# A nanobody against a putative TusB/DsrH sulphur relay protein

The starting design is a 114-residue nanobody that meets its target, a putative TusB/DsrH protein from Vibrio tapetis, side-on, using framework residues as well as CDR loops. Every structure and outcome here comes from a prediction model, with nothing measured in an assay.

Target: MLHIIKTIAGLNDAMQYSNESDEFILVEAAIYAANAGHKDFKLIHVAPERVFLLSADIDARGLNEFVDVRFEVVDFSGWVTLTERHSQTMTWD

Starting nanobody: QVQLVESGGGLVQAGGSLRLSCAASGSTISGNAAGWYRQAPGKQRELVAAISAGGTIYYADSVKGRFTLSRDNAKNTVYLQMNSLKPEDTAVYYCNVRESIRYWGQGTQVTVSS

Predicted complex (target, then binder):
Amino acid sequence: MLHIIKTIAGLNDAMQYSNESDEFILVEAAIYAANAGHKDFKLIHVAPERVFLLSADIDARGLNEFVDVRFEVVDFSGWVTLTERHSQTMTWD
Amino acid sequence: QVQLVESGGGLVQAGGSLRLSCAASGSTISGNAAGWYRQAPGKQRELVAAISAGGTIYYADSVKGRFTLSRDNAKNTVYLQMNSLKPEDTAVYYCNVRESIRYWGQGTQVTVSS
């Protein structure tokens, strides 16, 4: 399953339901948790290679220098590719 | 000893409805995250609907608008109302409650014929 995480509260909730094959894309306000200095960074307790960040949302918030480099950054084309890897998606808003 | 007992599965024609129930004992649902998973033959078990410990409800994008998760704290029971059922919804449906660890029910079969 691909989890589409739009909020910090959604991130916290989604982490309670993940399976080993699940992947996560952080978008919108959830992107702030990808900064290692953010208080909610600790919510991301899955392997970093399973977590993806939307470049448009990083750029819009000026987070380029602050997001943890272990997370893969993708554009909208990459988001389509992620979606195609999974049979199901769930949106956490 | 947490026990989860699912019921309400069966055979239904496409477009029909079923209501699944998950009765919990040994734990309270209202303080814990709970949800429904499903597993079709040859596929991985997937999350269908979830309720967080704080009461926020989430759905898989493919079931939004068709499925409704609810809970009755007095009966310590979680429900999944499934409307507009499709053949793709055919699976074994499992209830889950997360306390300190995850607890699972035995599963209930839902079969949607075309």

Numbering runs sequentially along each chain, without an antibody scheme. The target presents a helix carrying Asp13 and Tyr17, and a strand running from Gln88 to Trp92. Binder Ala33, Tyr37, Leu47 and Ala50 gather around target Tyr17, which also hydrogen-bonds to the backbone of binder Ala34 and Ile51. Binder Tyr58 spans target Asp13 and Trp92, while binder Asp61 and Ser62 hydrogen-bond to the strand. Each mutant is built on the running best and compared with it.

## CDR1 and CDR2

The mutant p.Tyr59Trp is a poorer predicted binder than the starting design. Binder Tyr59, in CDR2, only grazes target Met90 and Thr91, yet with the larger ring the model cannot place the nanobody reliably. Such light contact does not explain the loss.

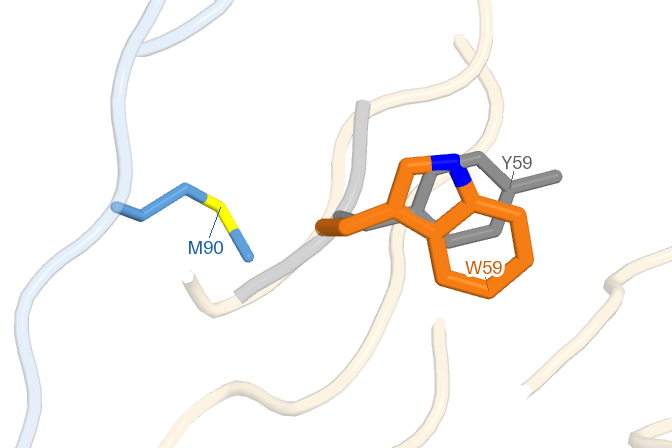
The p.Tyr59Trp mutation beside target Met90, with the old side chain gray, the new one orange and target residues blue. In every panel, a dashed line is a polar contact in that particular model; some don't hold up in repeat predictions, and the text doesn't count them.

Combining p.Ala34Asp, p.Ala53Val and p.Tyr59Trp sharply decreases predicted affinity. Binder Ala34, in CDR1, offers its backbone to target Tyr17, while binder Ala53, in CDR2, has no lasting contact. The mutant's placement is uncertain, and the blame cannot be divided among the mutations.

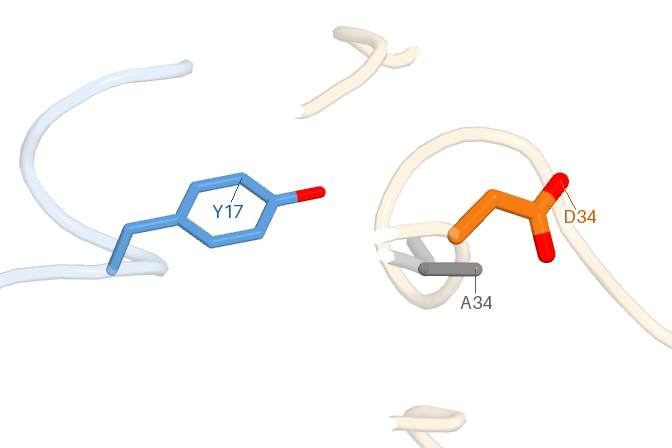
The p.Ala34Asp mutation near target Tyr17, with the mutant laid onto the earlier design's pose.

## The CDR3 edge

With p.Ile101Thr, the nanobody is predicted to bind more tightly, and this mutant becomes the running best. Neither side chain keeps contact with the target, and the backbone of binder Arg45 loses its hydrogen bond to target Asn19. The contacts leave the gain unexplained.

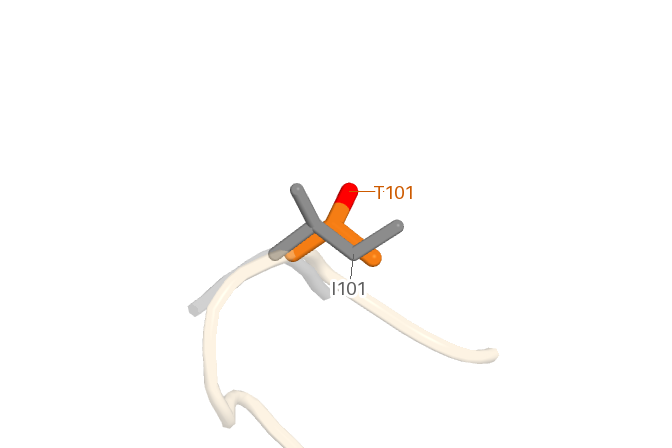
The p.Ile101Thr mutation, with no target residue near enough to draw.

Predicted affinity increases with p.Ser100Glu, p.Thr101Ile and p.Arg102Pro, so this set is carried forward, restoring the original Ile101. Binder positions 100 and 101 stay clear of the target. Proline gives up the hydrogen bonds from binder Arg102 to the backbone of target Gln16, Tyr17 and Ser18, and binder Ala33 loosens against Tyr17. Binder Arg98 now bonds to the Gln16 backbone and rests against Tyr17. Proline restricts backbone motion and might settle the loop, but its effect is not isolated.

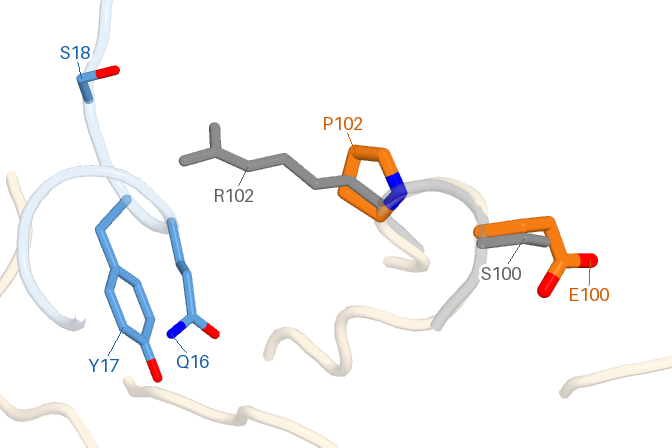
The p.Arg102Pro and p.Ser100Glu mutations, with target Gln16, Tyr17 and Ser18.

## The loops facing the target helix

A mutant carrying p.Ile51His, p.Ser52Tyr, p.Tyr58His and p.Tyr59His is much less likely to bind, by the model. In the running best, these CDR2 positions touch both helix and strand, with binder Ser52 against target Asp13 and binder Tyr58 hydrogen-bonded to it. No dependable arrangement emerges for the mutant, perhaps because so much of the contact surface changes at once.

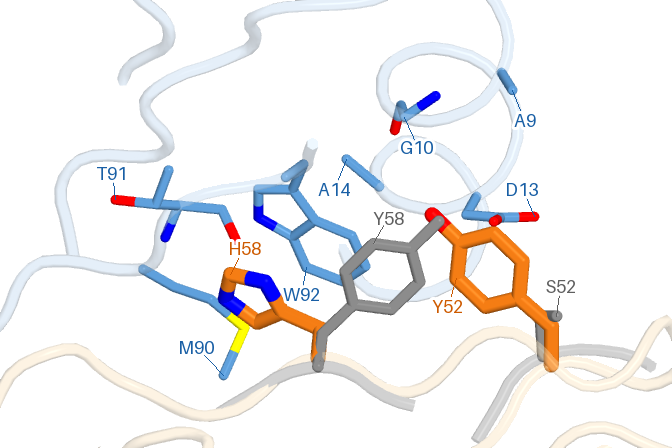
The p.Tyr58His and p.Ser52Tyr mutations near target Asp13 and Trp92, laid onto the earlier design's pose.

Together, p.Ala33Gly, p.Thr56Ser and p.Tyr58Ile make a far poorer predicted binder. Binder Ala33 and Thr56 only brush the helix, whereas Tyr58 is closely engaged. Isoleucine has neither its ring nor its hydroxyl, which may be why the model finds no settled complex, though the other mutations could contribute.

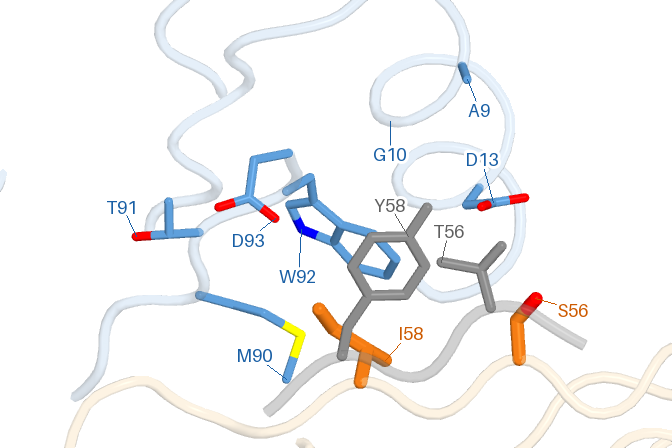
The p.Tyr58Ile and p.Thr56Ser mutations, with target residues including Asp13, Met90 and Trp92.

The combination of p.Asn32Val, p.Ala33Leu, p.Ala34Asp and p.Tyr59Trp is a better predicted binder and becomes the running best. Binder Val32 and Leu33 make no lasting contact, while Asp34 keeps the backbone hydrogen bond to target Tyr17 and now also lies against that residue. Binder Trp59 still only skims the strand, but binder Ala50 gains contact with target Trp92, and binder Tyr58 with target Met90. Binder Arg98 loosens its hold on the helix.

Closer nonpolar packing may explain the gain. Both p.Ala34Asp and p.Tyr59Trp appeared in poorer mutants earlier, so their effects seem to depend on the surrounding sequence.

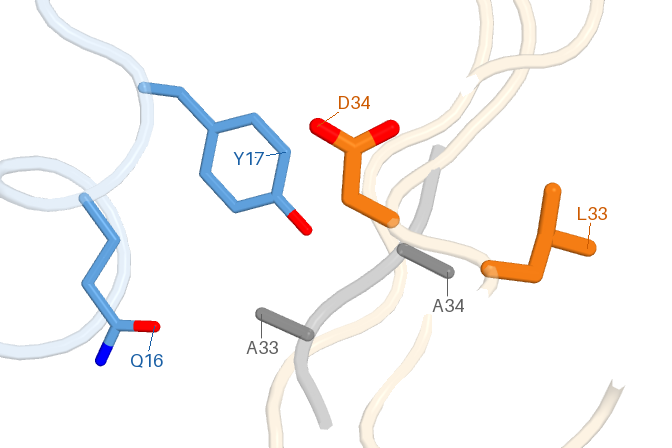
The p.Ala34Asp and p.Ala33Leu mutations beside target Gln16 and Tyr17.

Introducing p.Asp34Trp, p.Ala50Thr and p.Ile51Trp greatly decreases predicted affinity. Binder Thr50 gains a hydrogen bond to target Tyr17, but positions 34 and 51 lose their backbone bonds to it, and binder Ser52 leaves target Asp13. The bulky tryptophans may disturb the close fit around Tyr17.

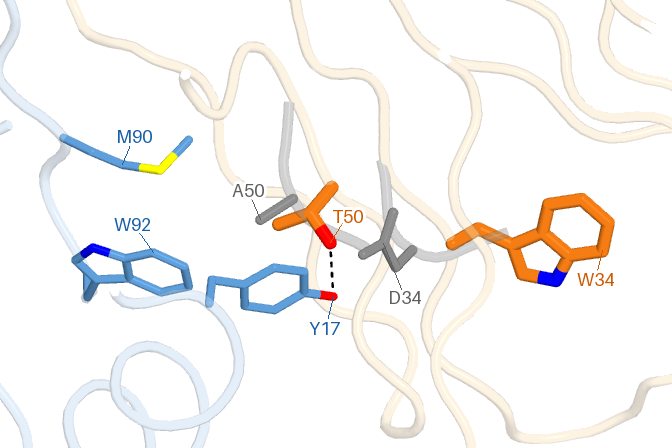
The p.Ala50Thr and p.Asp34Trp mutations, with target Tyr17, Met90 and Trp92.

## Between target Asp13 and the strand

On its own, p.Tyr58Glu is predicted to bind far more weakly. Binder Tyr58 hydrogen-bonds to target Asp13 while its ring lies against target Met90 and Trp92. Glutamate removes the ring and would bring negative charge toward Asp13, plausible reasons why the model cannot settle on a binding mode.

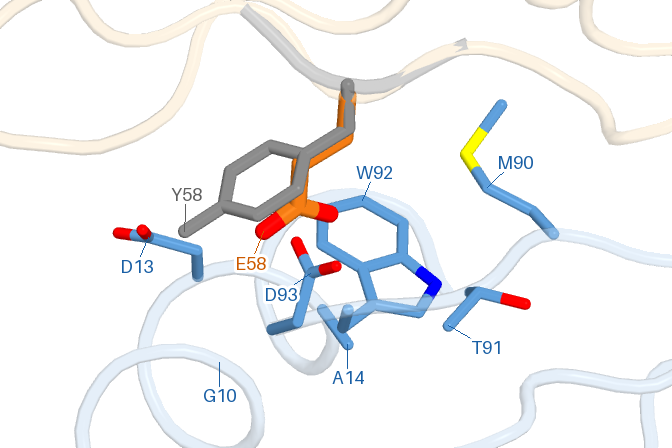
The p.Tyr58Glu mutation near target Asp13, Met90 and Trp92, laid onto the earlier design's pose.

The mutant with p.Asp34Leu, p.Ser52Asp, p.Trp59Tyr and p.Pro102Gln is a much poorer predicted binder. Binder Leu34 keeps only the backbone bond to target Tyr17, and binder Asp52 puts a like charge beside target Asp13. Binder Tyr59 remains peripheral and Gln102 stays clear. Although binder Leu33 and Arg98 gain helix contacts, binder Ala50 loses target Trp92 and binder Tyr58 loses target Met90. Repulsion and looser packing could both contribute.

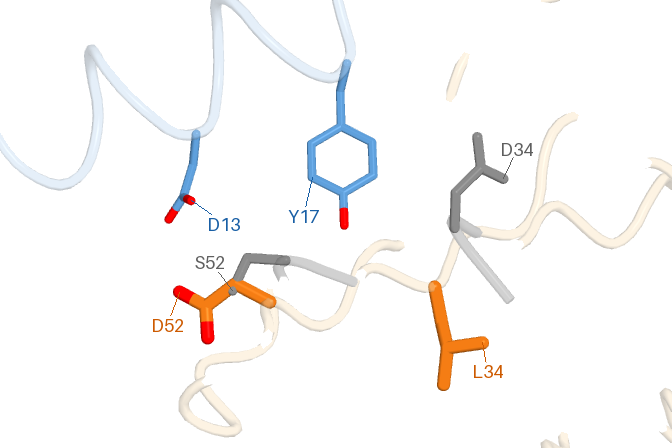
The p.Ser52Asp and p.Asp34Leu mutations, with target Asp13 and Tyr17.

Predicted affinity is essentially unchanged by p.Ser52Ala, which is not carried forward. Alanine sits against target Asp13 just as serine does, suggesting that the serine hydroxyl adds little.

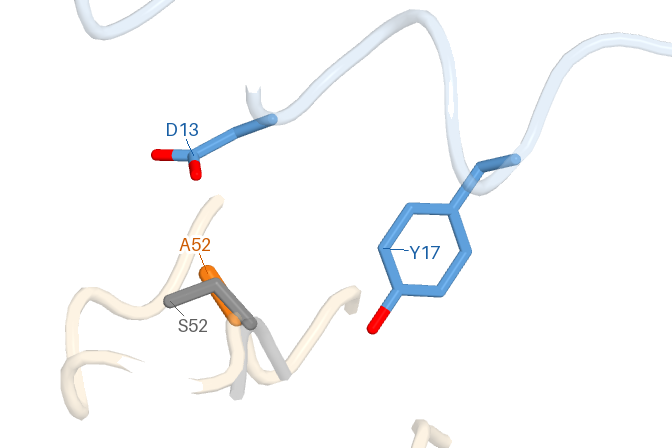
The p.Ser52Ala mutation near target Asp13 and Tyr17.

With p.Tyr58Asn, the nanobody is far less likely to bind, by the model. Asparagine still touches target Trp92 but loses target Asp13 and Met90, and binder Ser52 also parts from Asp13. Since asparagine is neutral, unfavorable charge cannot be the whole story at this position: the ring's size and reach probably matter.

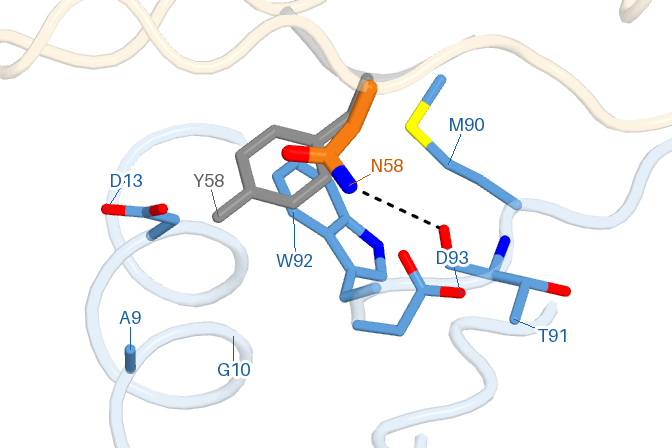
The p.Tyr58Asn mutation, with target residues including Asp13, Met90 and Trp92.

A large decrease in predicted affinity follows p.Tyr58Asp. The model gives no trustworthy placement in which to inspect contacts. Aspartate is short and acidic, so it seems ill suited either to span the gap or to approach target Asp13.

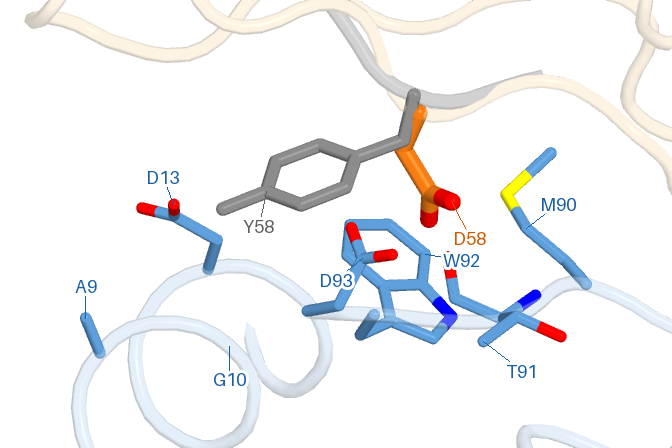
The p.Tyr58Asp mutation near target Asp13 and Trp92, laid onto the earlier design's pose.

The set p.Asp34Lys, p.Ser52Asp, p.Tyr58Lys and p.Trp59Leu is predicted to bind much more weakly. Binder Lys58 touches target Trp92 and forms a salt bridge with target Asp93, but abandons target Asp13 and Met90. Binder Asp52 again crowds Asp13 with like charge, Lys34 retains only its backbone bond to target Tyr17, and Leu59 just brushes Met90. Binder Leu33 and Tyr37 gain helix contacts as Ala50 and Asp61 lose strand contacts. The new salt bridge evidently cannot offset the combined losses.

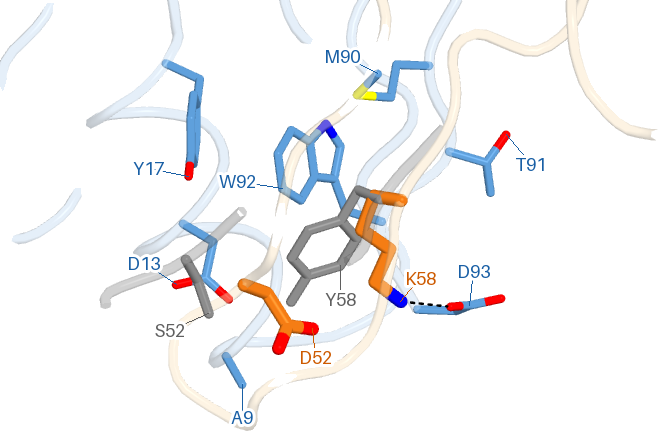
The p.Tyr58Lys and p.Ser52Asp mutations, with target residues including Asp13, Trp92 and Asp93.

## The CDR2 flanks and target Tyr17

The mutation p.Trp59His gives a poorer predicted binder. Histidine only grazes target Met90, while binder Ala50 loses target Trp92 and binder Tyr58 loses Met90. These are the contacts that arrived with the set containing Trp59, so in this background tryptophan may help indirectly by positioning its neighbors.

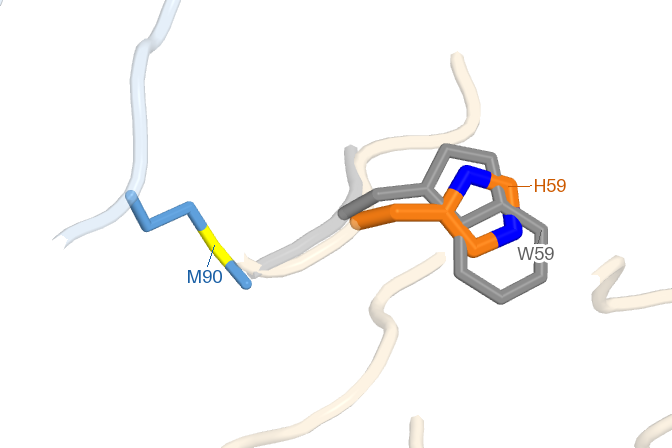
The p.Trp59His mutation beside target Met90.

Predicted affinity decreases steeply with p.Asp34Glu, p.Tyr58Asp and p.Arg98Ile. In the running best, binder Asp34 engages target Tyr17, Arg98 skims it, and Tyr58 links helix to strand. The mutant has no reliable docking arrangement. Since p.Tyr58Asp alone is very damaging, little can be learned about its companions.

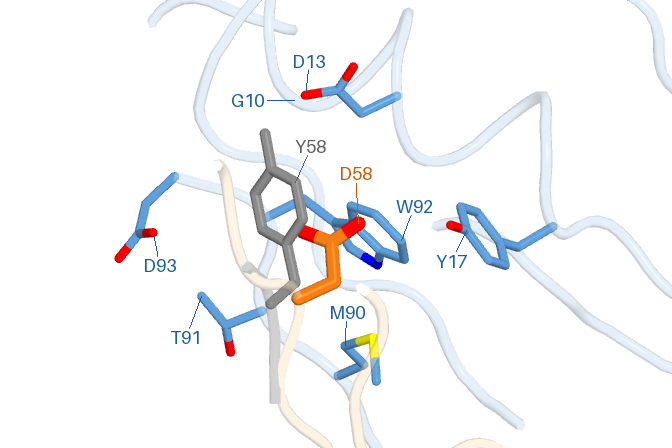
The p.Tyr58Asp mutation near target Asp13 and Trp92, with this mutant laid onto the earlier design's pose.

By itself, p.Ile51Trp makes the nanobody much less likely to bind, by the model. The backbone hydrogen bond from binder position 51 to target Tyr17 survives, and binder Arg98 gains a bond to Tyr17, so the contacts do not explain the drop. Isoleucine here usually points into the nanobody's core, where tryptophan might fit badly.

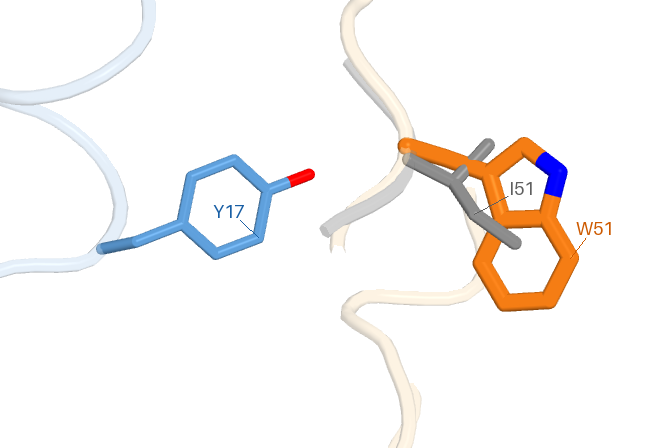
The p.Ile51Trp mutation near target Tyr17.

## What the target wants from a binder

The overall best carries p.Asn32Val, p.Ala33Leu, p.Ala34Asp, p.Tyr59Trp, p.Ser100Glu and p.Arg102Pro. It is a far better predicted binder than the starting design, with a confidently modelled interface.

Final nanobody: QVQLVESGGGLVQAGGSLRLSCAASGSTISGVLDGWYRQAPGKQRELVAAISAGGTIYWADSVKGRFTLSRDNAKNTVYLQMNSLKPEDTAVYYCNVREEIPYWGQGTQVTVSS

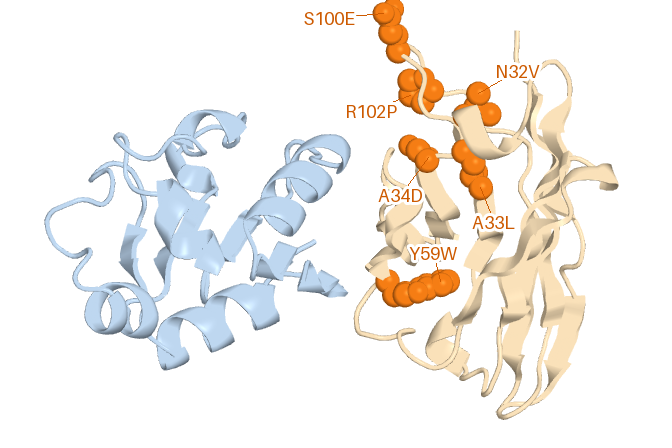
The final complex, with the target pale blue, the binder pale orange and side chains that differ from the start as orange spheres.

The predictions favor tyrosine at binder position 58, where a ring can cover target Met90 and Trp92 while a hydroxyl reaches target Asp13. Around target Tyr17, they favor backbone hydrogen bonds from binder positions 34 and 51, with Asp34, Ile51 and a small Ala50. Position 52 accepts serine or alanine. Tryptophan is preferred over histidine at 59 in the final background, although it hurts in the starting one.

Binder Glu46, Leu47, Asp61 and Ser62 complete the interface along the target strand, with leucine providing nonpolar contact and Asp61 and Ser62 hydrogen bonds, but none is tested by mutation. CDR3 needs little direct contact.

The predictions argue against replacing Tyr58, against tryptophan at 51 and, less certainly because the mutation is never isolated, against an acid at 52 beside target Asp13.